The target is programmed cell death protein 6: MAYHTGSPYRGQPQQQPAPDQVERRLSLLNNNDYLLSVGTWTPFNPVTVRSIISMFDRENKGGVNFNEFAGVWKYITDWQNIFRTYDRDNSGFIDKNELKQALTGFGYRLSDQFYNTLIEKFDRQRKGQVAFDDFIQCCIVLQRLTDVFRRYDTDQDGWIQVSYEQYLSMVFNVV

The starting nanobody, numbered sequentially along its chain: DVQLVESGGGLVQPGGSLRLSCAASESIFGPFRYAWYRQGPGEQRELVAVIDSVDDTEYADSVKGRFTISRDNAKNMVYLLMSNLRPEDTAVYYCNRGPLGPWGQGTQVTVSS

Co-folded model of the target and the binder:
Amino acid sequence: MAYHTGSPYRGQPQQQPAPDQVERRLSLLNNNDYLLSVGTWTPFNPVTVRSIISMFDRENKGGVNFNEFAGVWKYITDWQNIFRTYDRDNSGFIDKNELKQALTGFGYRLSDQFYNTLIEKFDRQRKGQVAFDDFIQCCIVLQRLTDVFRRYDTDQDGWIQVSYEQYLSMVFNVV
Amino acid sequence: DVQLVESGGGLVQPGGSLRLSCAASESIFGPFRYAWYRQGPGEQRELVAVIDSVDDTEYADSVKGRFTISRDNAKNMVYLLMSNLRPEDTAVYYCNRGPLGPWGQGTQVTVSS
Repeated sequence: MAYHTGSPYRGQPQQQPAPDQVERRLSLLNNNDYLLSVGTWTPFNPVTVRSIISMFDRENKGGVNFNEFAGVWKYITDWQNIFRTYDRDNSGFIDKNELKQALTGFGYRLSDQFYNTLIEKFDRQRKGQVAFDDFIQCCIVLQRLTDVFRRYDTDQDGWIQVSYEQYLSMVFNVV
Repeated sequence: DVQLVESGGGLVQPGGSLRLSCAASESIFGPFRYAWYRQGPGEQRELVAVIDSVDDTEYADSVKGRFTISRDNAKNMVYLLMSNLRPEDTAVYYCNRGPLGPWGQGTQVTVSS
């Protein structure tokens, strides 16, 4: 019989971890200790983890509960599926051209030189490529900057005029 | 090549309601932020509402309390529920994912007696 294969250990609707296993996983995530990348055991970028936690932490309590954790896992899984589309050699990294393809597909229209800036800012490993966790951070930051820009670009021409105090307010919404 | 298809527009009297829909045809939907924009006759396109990946919302002052943006990640849909419509809400409404495009064909909303 050709149907004897192992099934996934997680994600099945009728399987629930024991209460202490759930609390341990939440504690690991909430303390920025650990979030495994598929295919590596490298710890996740702590800045990225905190960015994601803050997105799902509705009560601003410094961590996520069980229901919010399911949202975090789905969010990361969606980004993994996107990243794999562009990481064609399955190296765990995407280069400048692959990053350009990804962000262009997301709706960004940026110069080639700006992609050099993105690699410089987000490639923590200094390989000229971005790992999955740094890619997520790049996307989160770009989305935040875009939202702040949209609030001031009232005529949607891609240009804004802001006072010094407005500029400070924009930066503080992102940092 | 992402395609966003808007629908649900129509002719409605002042004070009426409509629900607009935006369907994403090709891509993973969940982690992105979506927005509704509108463009009236001879006017520039303006932002109406934004919804992020965790359902946090933001609205233009002109529509706060009357419009509600929502999303259904299982169906890859974004919605705009428009209530208490006014003639100044008459516009082509566009759904969008990118900061300045690409734009779909839009859906016409006309509010007149």

All structures and outcomes here were predicted by computation, and none was measured.

The first candidate swapped F to Q at position 32, in CDR1, and predicted affinity decreased sharply. F32 had rested against the target's W79, I82 and F106, whereas the variant could not be placed reliably. A polar amide was probably a poor substitute for a ring in that hydrophobic patch.

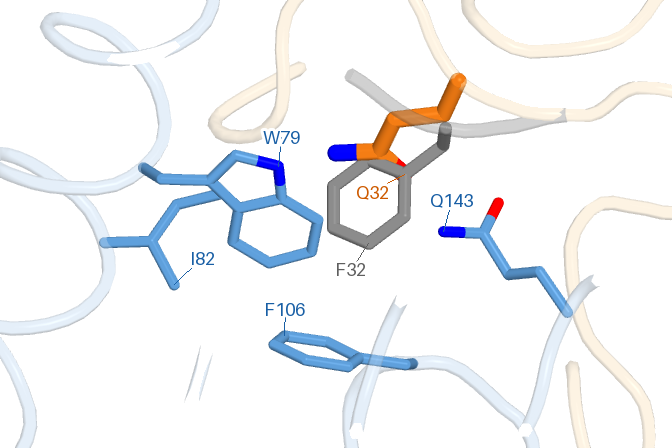
F to Q at position 32, overlaid on the parent's pose, with the old side chain gray, the new one orange and target W79, I82, F106 and Q143 blue. Throughout, dashed lines are the polar contacts of just the one model drawn; the text follows the consensus of the predictions, so the two can differ.

Swapping P to F at position 99, in CDR3, increased predicted affinity. Proline had touched target G107, Y108 and T146. Phenylalanine kept the latter two, made a backbone hydrogen bond with G107 and reached F149, R150 and G158, apparently filling room that proline left empty. This candidate became the parent, the design on which further swaps were made.

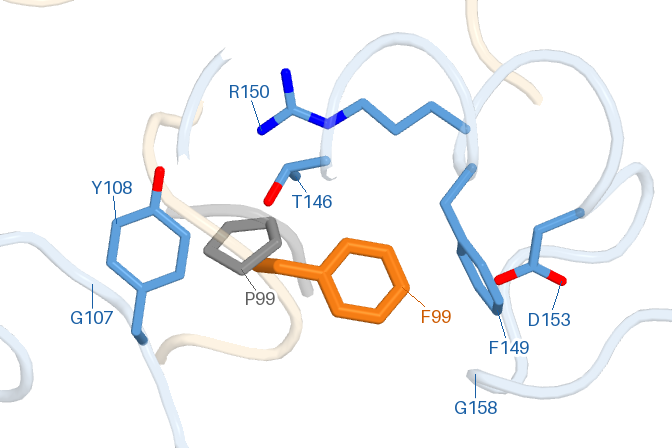
P to F at position 99, with target G107, Y108, T146, F149 and R150.

The next candidate combined P to L at position 31, V to Y at position 50 and R to S at position 97; predicted affinity decreased. L31 added target I82 and Y50 hydrogen-bonded to target D147, but S97 traded arginine's bonds to the target backbone at G105 and F106 for a backbone bond to R150. That trade may have outweighed the gains, though no swap was isolated.

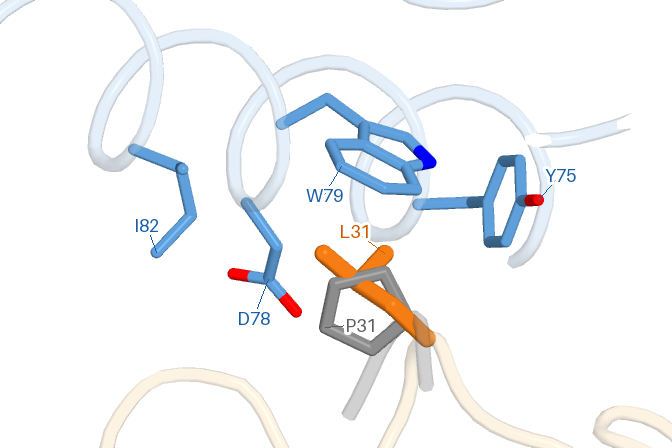
P to L at position 31, with target Y75, D78, W79 and I82.

With V to K at position 54, in CDR2, predicted affinity decreased. Lysine kept valine's contacts with target M55, F56 and R58 and even added a hydrogen bond. The cost may have come from putting a charge beside hydrophobic residues, or from losses elsewhere, such as binder I28 leaving target D78 and N81.

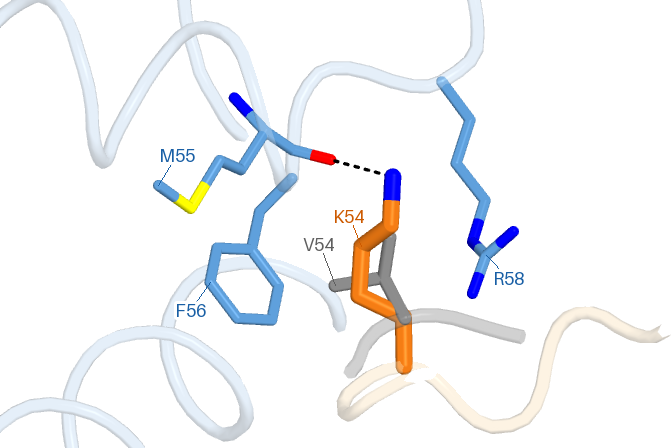
V to K at position 54, with target M55, F56 and R58.

Changing I to L at position 28, in CDR1, left predicted affinity essentially unchanged. The binder shifted, and leucine kept target I82 while exchanging D78 and N81 for F106. Gains and losses seemed to cancel, and the parent was retained.

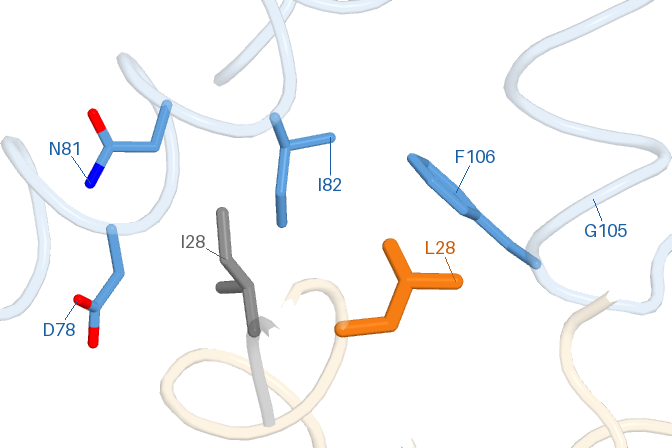
I to L at position 28, with target D78, N81, I82 and F106.

Together, G to A at position 30, E to D at position 58 and G to L at position 98 decreased predicted affinity greatly. Residue 30 still only grazed target D78, and residue 58 kept its salt bridge to target R151. L98, however, lost glycine's backbone bond to target R150, and neighbouring F99 lost its own to G107, making a disturbed CDR3 the likeliest explanation.

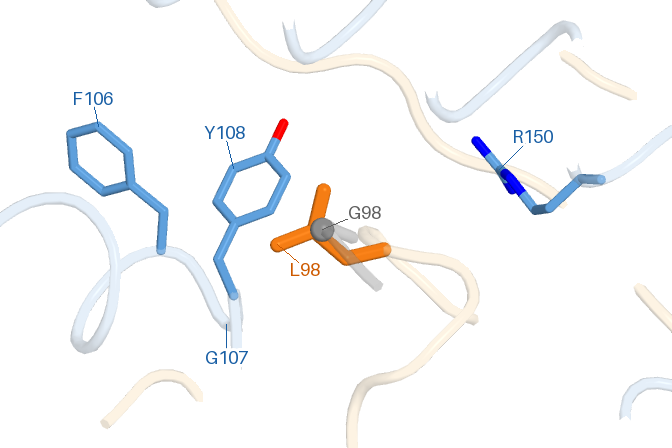
G to L at position 98, with target F106, G107, Y108 and R150.

A candidate carrying R to Q at position 33, V to I at position 54 and L to T at position 100 showed a large decrease in predicted affinity. In the parent, R33 formed a salt bridge with target D147, V54 lay against M55 and F56, and L100 met G158. The variant gave no dependable pose, so contacts could not identify the cause.

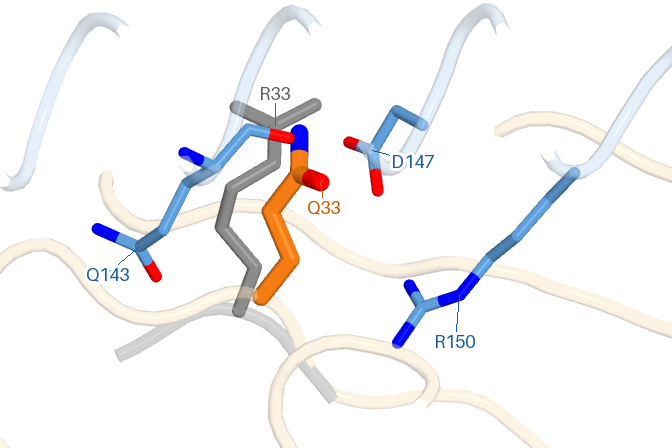
R to Q at position 33, overlaid on the parent's pose, with target Q143, D147 and R150.

After a swap of P to W at position 102, in CDR3, predicted affinity decreased. Proline had sat against target R109, while tryptophan merely brushed it and G107. The bulky ring presumably could not settle where the compact one had.

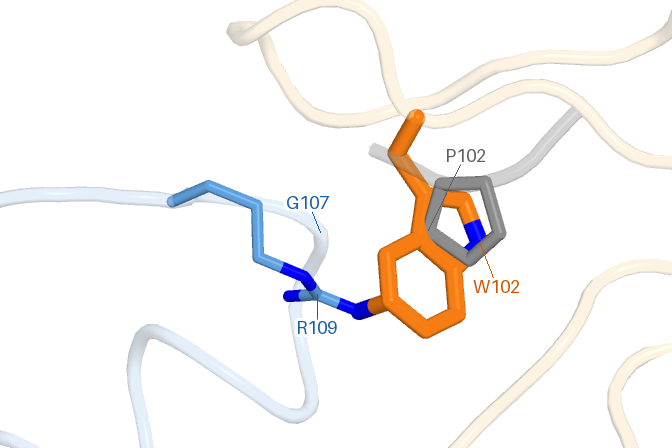
P to W at position 102, with target G107 and R109.

Changing R to S at position 33, in CDR1, increased predicted affinity. Serine replaced the salt bridge to target D147 with a hydrogen bond and kept the backbone bond to Q143, while binder P31 gained its own backbone bond to Q143. The shorter side chain may have let the loop sit better against that helix. This became the parent.

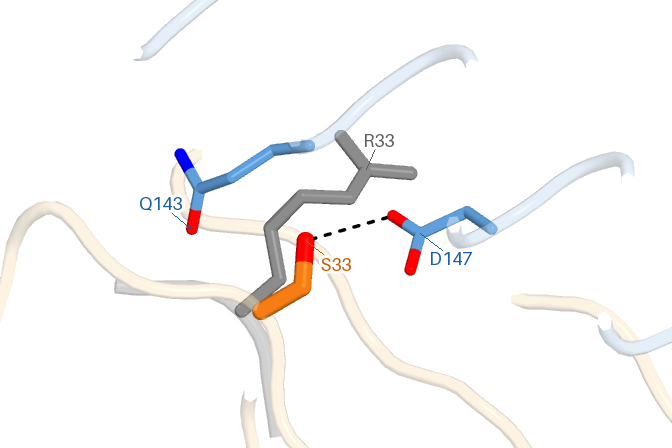
R to S at position 33, with target Q143 and D147.

Next came I to F at position 28, S to P at position 53 and D to G at position 55, and predicted affinity increased. F28 kept target N81 and I82 and reached T85 in place of D78. P53 pressed against target M55 and Y75, which serine had only skimmed, and residue 55 of the binder had no stable contact in either form. Better nonpolar packing was a plausible cause, though the credit could not be divided. All three swaps passed into the new parent.

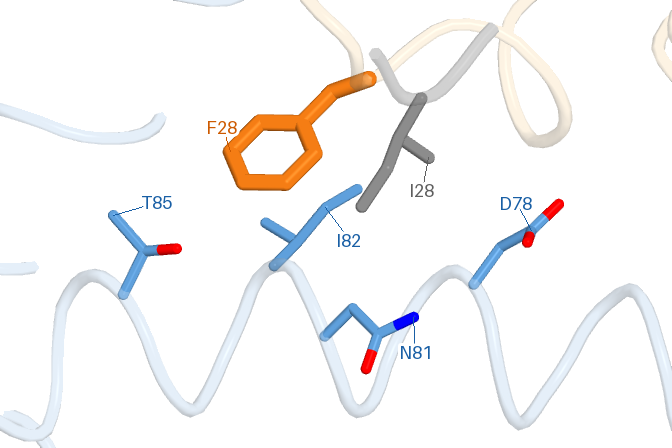
I to F at position 28, with target D78, N81, I82 and T85.

Combining S to D at position 33, R to Q at position 97 and F to Y at position 99 decreased predicted affinity. D33 put a negative charge beside target D147, and Q97 lost the bonds to the G105 and F106 backbone. Y99 hydrogen-bonded to target D153 but gave up Y108, F149 and the backbone bonds to G107 and R109. Any of these could have contributed.

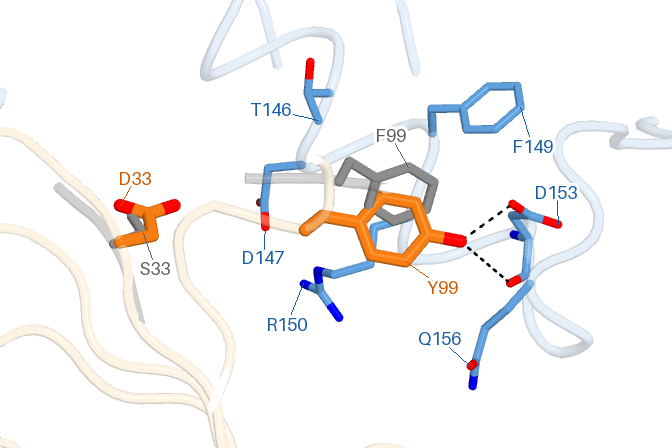
F to Y at position 99 and S to D at position 33, with the parent overlaid on the new pose and target T146, D147, F149, R150 and D153.

When the swap was F to A at position 32, predicted affinity decreased. Alanine still touched target F106 but no longer reached W79 or I82. Taken with the glutamine result, this suggested that the patch needed bulk as well as hydrophobicity.

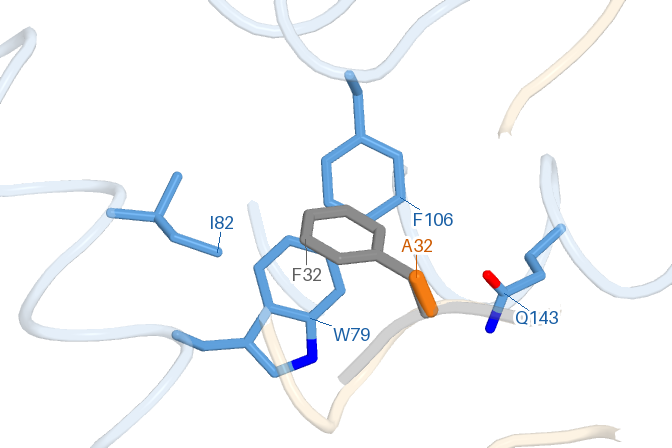
F to A at position 32, with target W79, I82 and F106.

With P to W at position 31, L to I at position 100 and P to G at position 102, predicted affinity decreased steeply. W31 lost target D78, I82 and the backbone bond to Q143. I100 left target G158 and scarcely met Q156, and G102 let go of R109. Both CDR1 and CDR3 loosened, so the blame may have been shared.

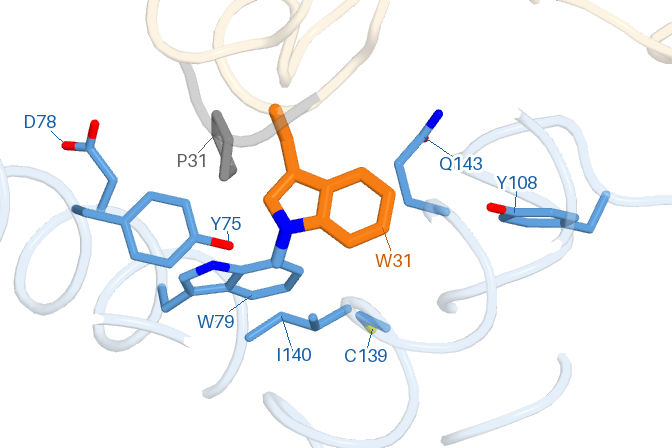
P to W at position 31, with target Y75, D78, W79 and Q143.

Another candidate joined D to Q at position 56, G to L at position 98 and L to N at position 100, giving a large decrease in predicted affinity. Q56 still touched target R58 but without the salt bridge, and N100 lost Q156 and G158. L98 now lay against target F106, G107 and Y108, yet again lacked glycine's bond to R150. The new packing apparently could not repay these losses.

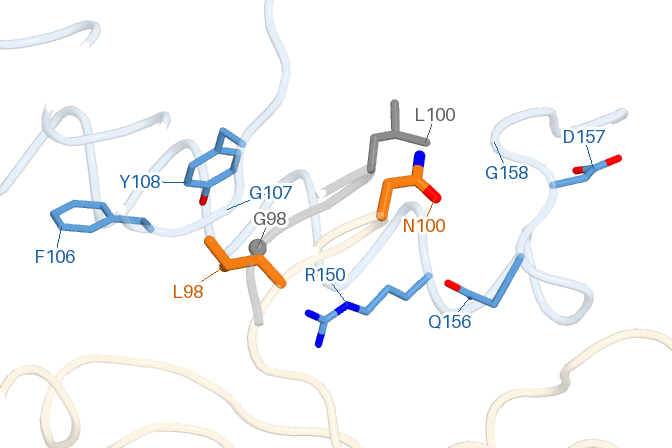
G to L at position 98 and L to N at position 100, with target F106, G107, Y108, R150, Q156 and G158.

Swapping P to S at position 53, V to D at position 54 and F to A at position 99 decreased predicted affinity sharply. S53 withdrew from target M55 and hardly reached Y75, D54 lost F56, and A99 retained only R150. Stripping hydrophobic surface from two patches at once probably explained the drop.

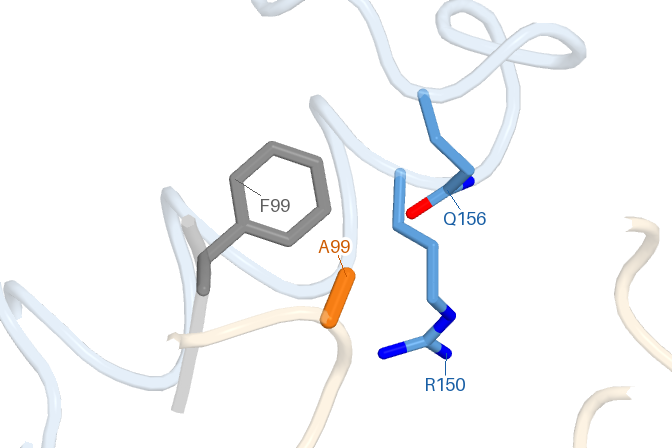
F to A at position 99, with the parent overlaid on the new pose and target R150 and Q156.

The best design overall carried F28, S33, P53, G55 and F99, and its predicted affinity was far above that of the start: DVQLVESGGGLVQPGGSLRLSCAASESFFGPFSYAWYRQGPGEQRELVAVIDPVGDTEYADSVKGRFTISRDNAKNMVYLLMSNLRPEDTAVYYCNRGFLGPWGQGTQVTVSS

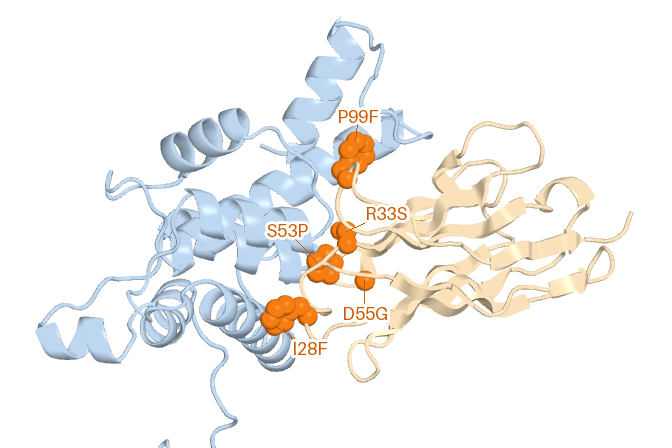
The final complex, with the target pale blue, the binder pale orange and side chains that differ from the start as orange spheres.

Against this target, the predictions favored two aromatic anchors on the binder: F32 against target W79, I82 and F106, and F99 among Y108, T146, F149 and R150. Around them they favored nonpolar packing from V54 and P102 and, on the evidence of combined swaps, from F28, P31, P53 and L100. Position 33 did best with a small, neutral hydrogen-bonding side chain facing target D147. The best design also kept R97 for the target's loop backbone, G98 beside R150, and acidic D56 and E58 opposite the target's R58 and R151. The predictions disfavored candidates that shrank an anchor or made it polar, put charge at position 54, set an acid beside target D147, or added bulk at positions 31, 98 or 102.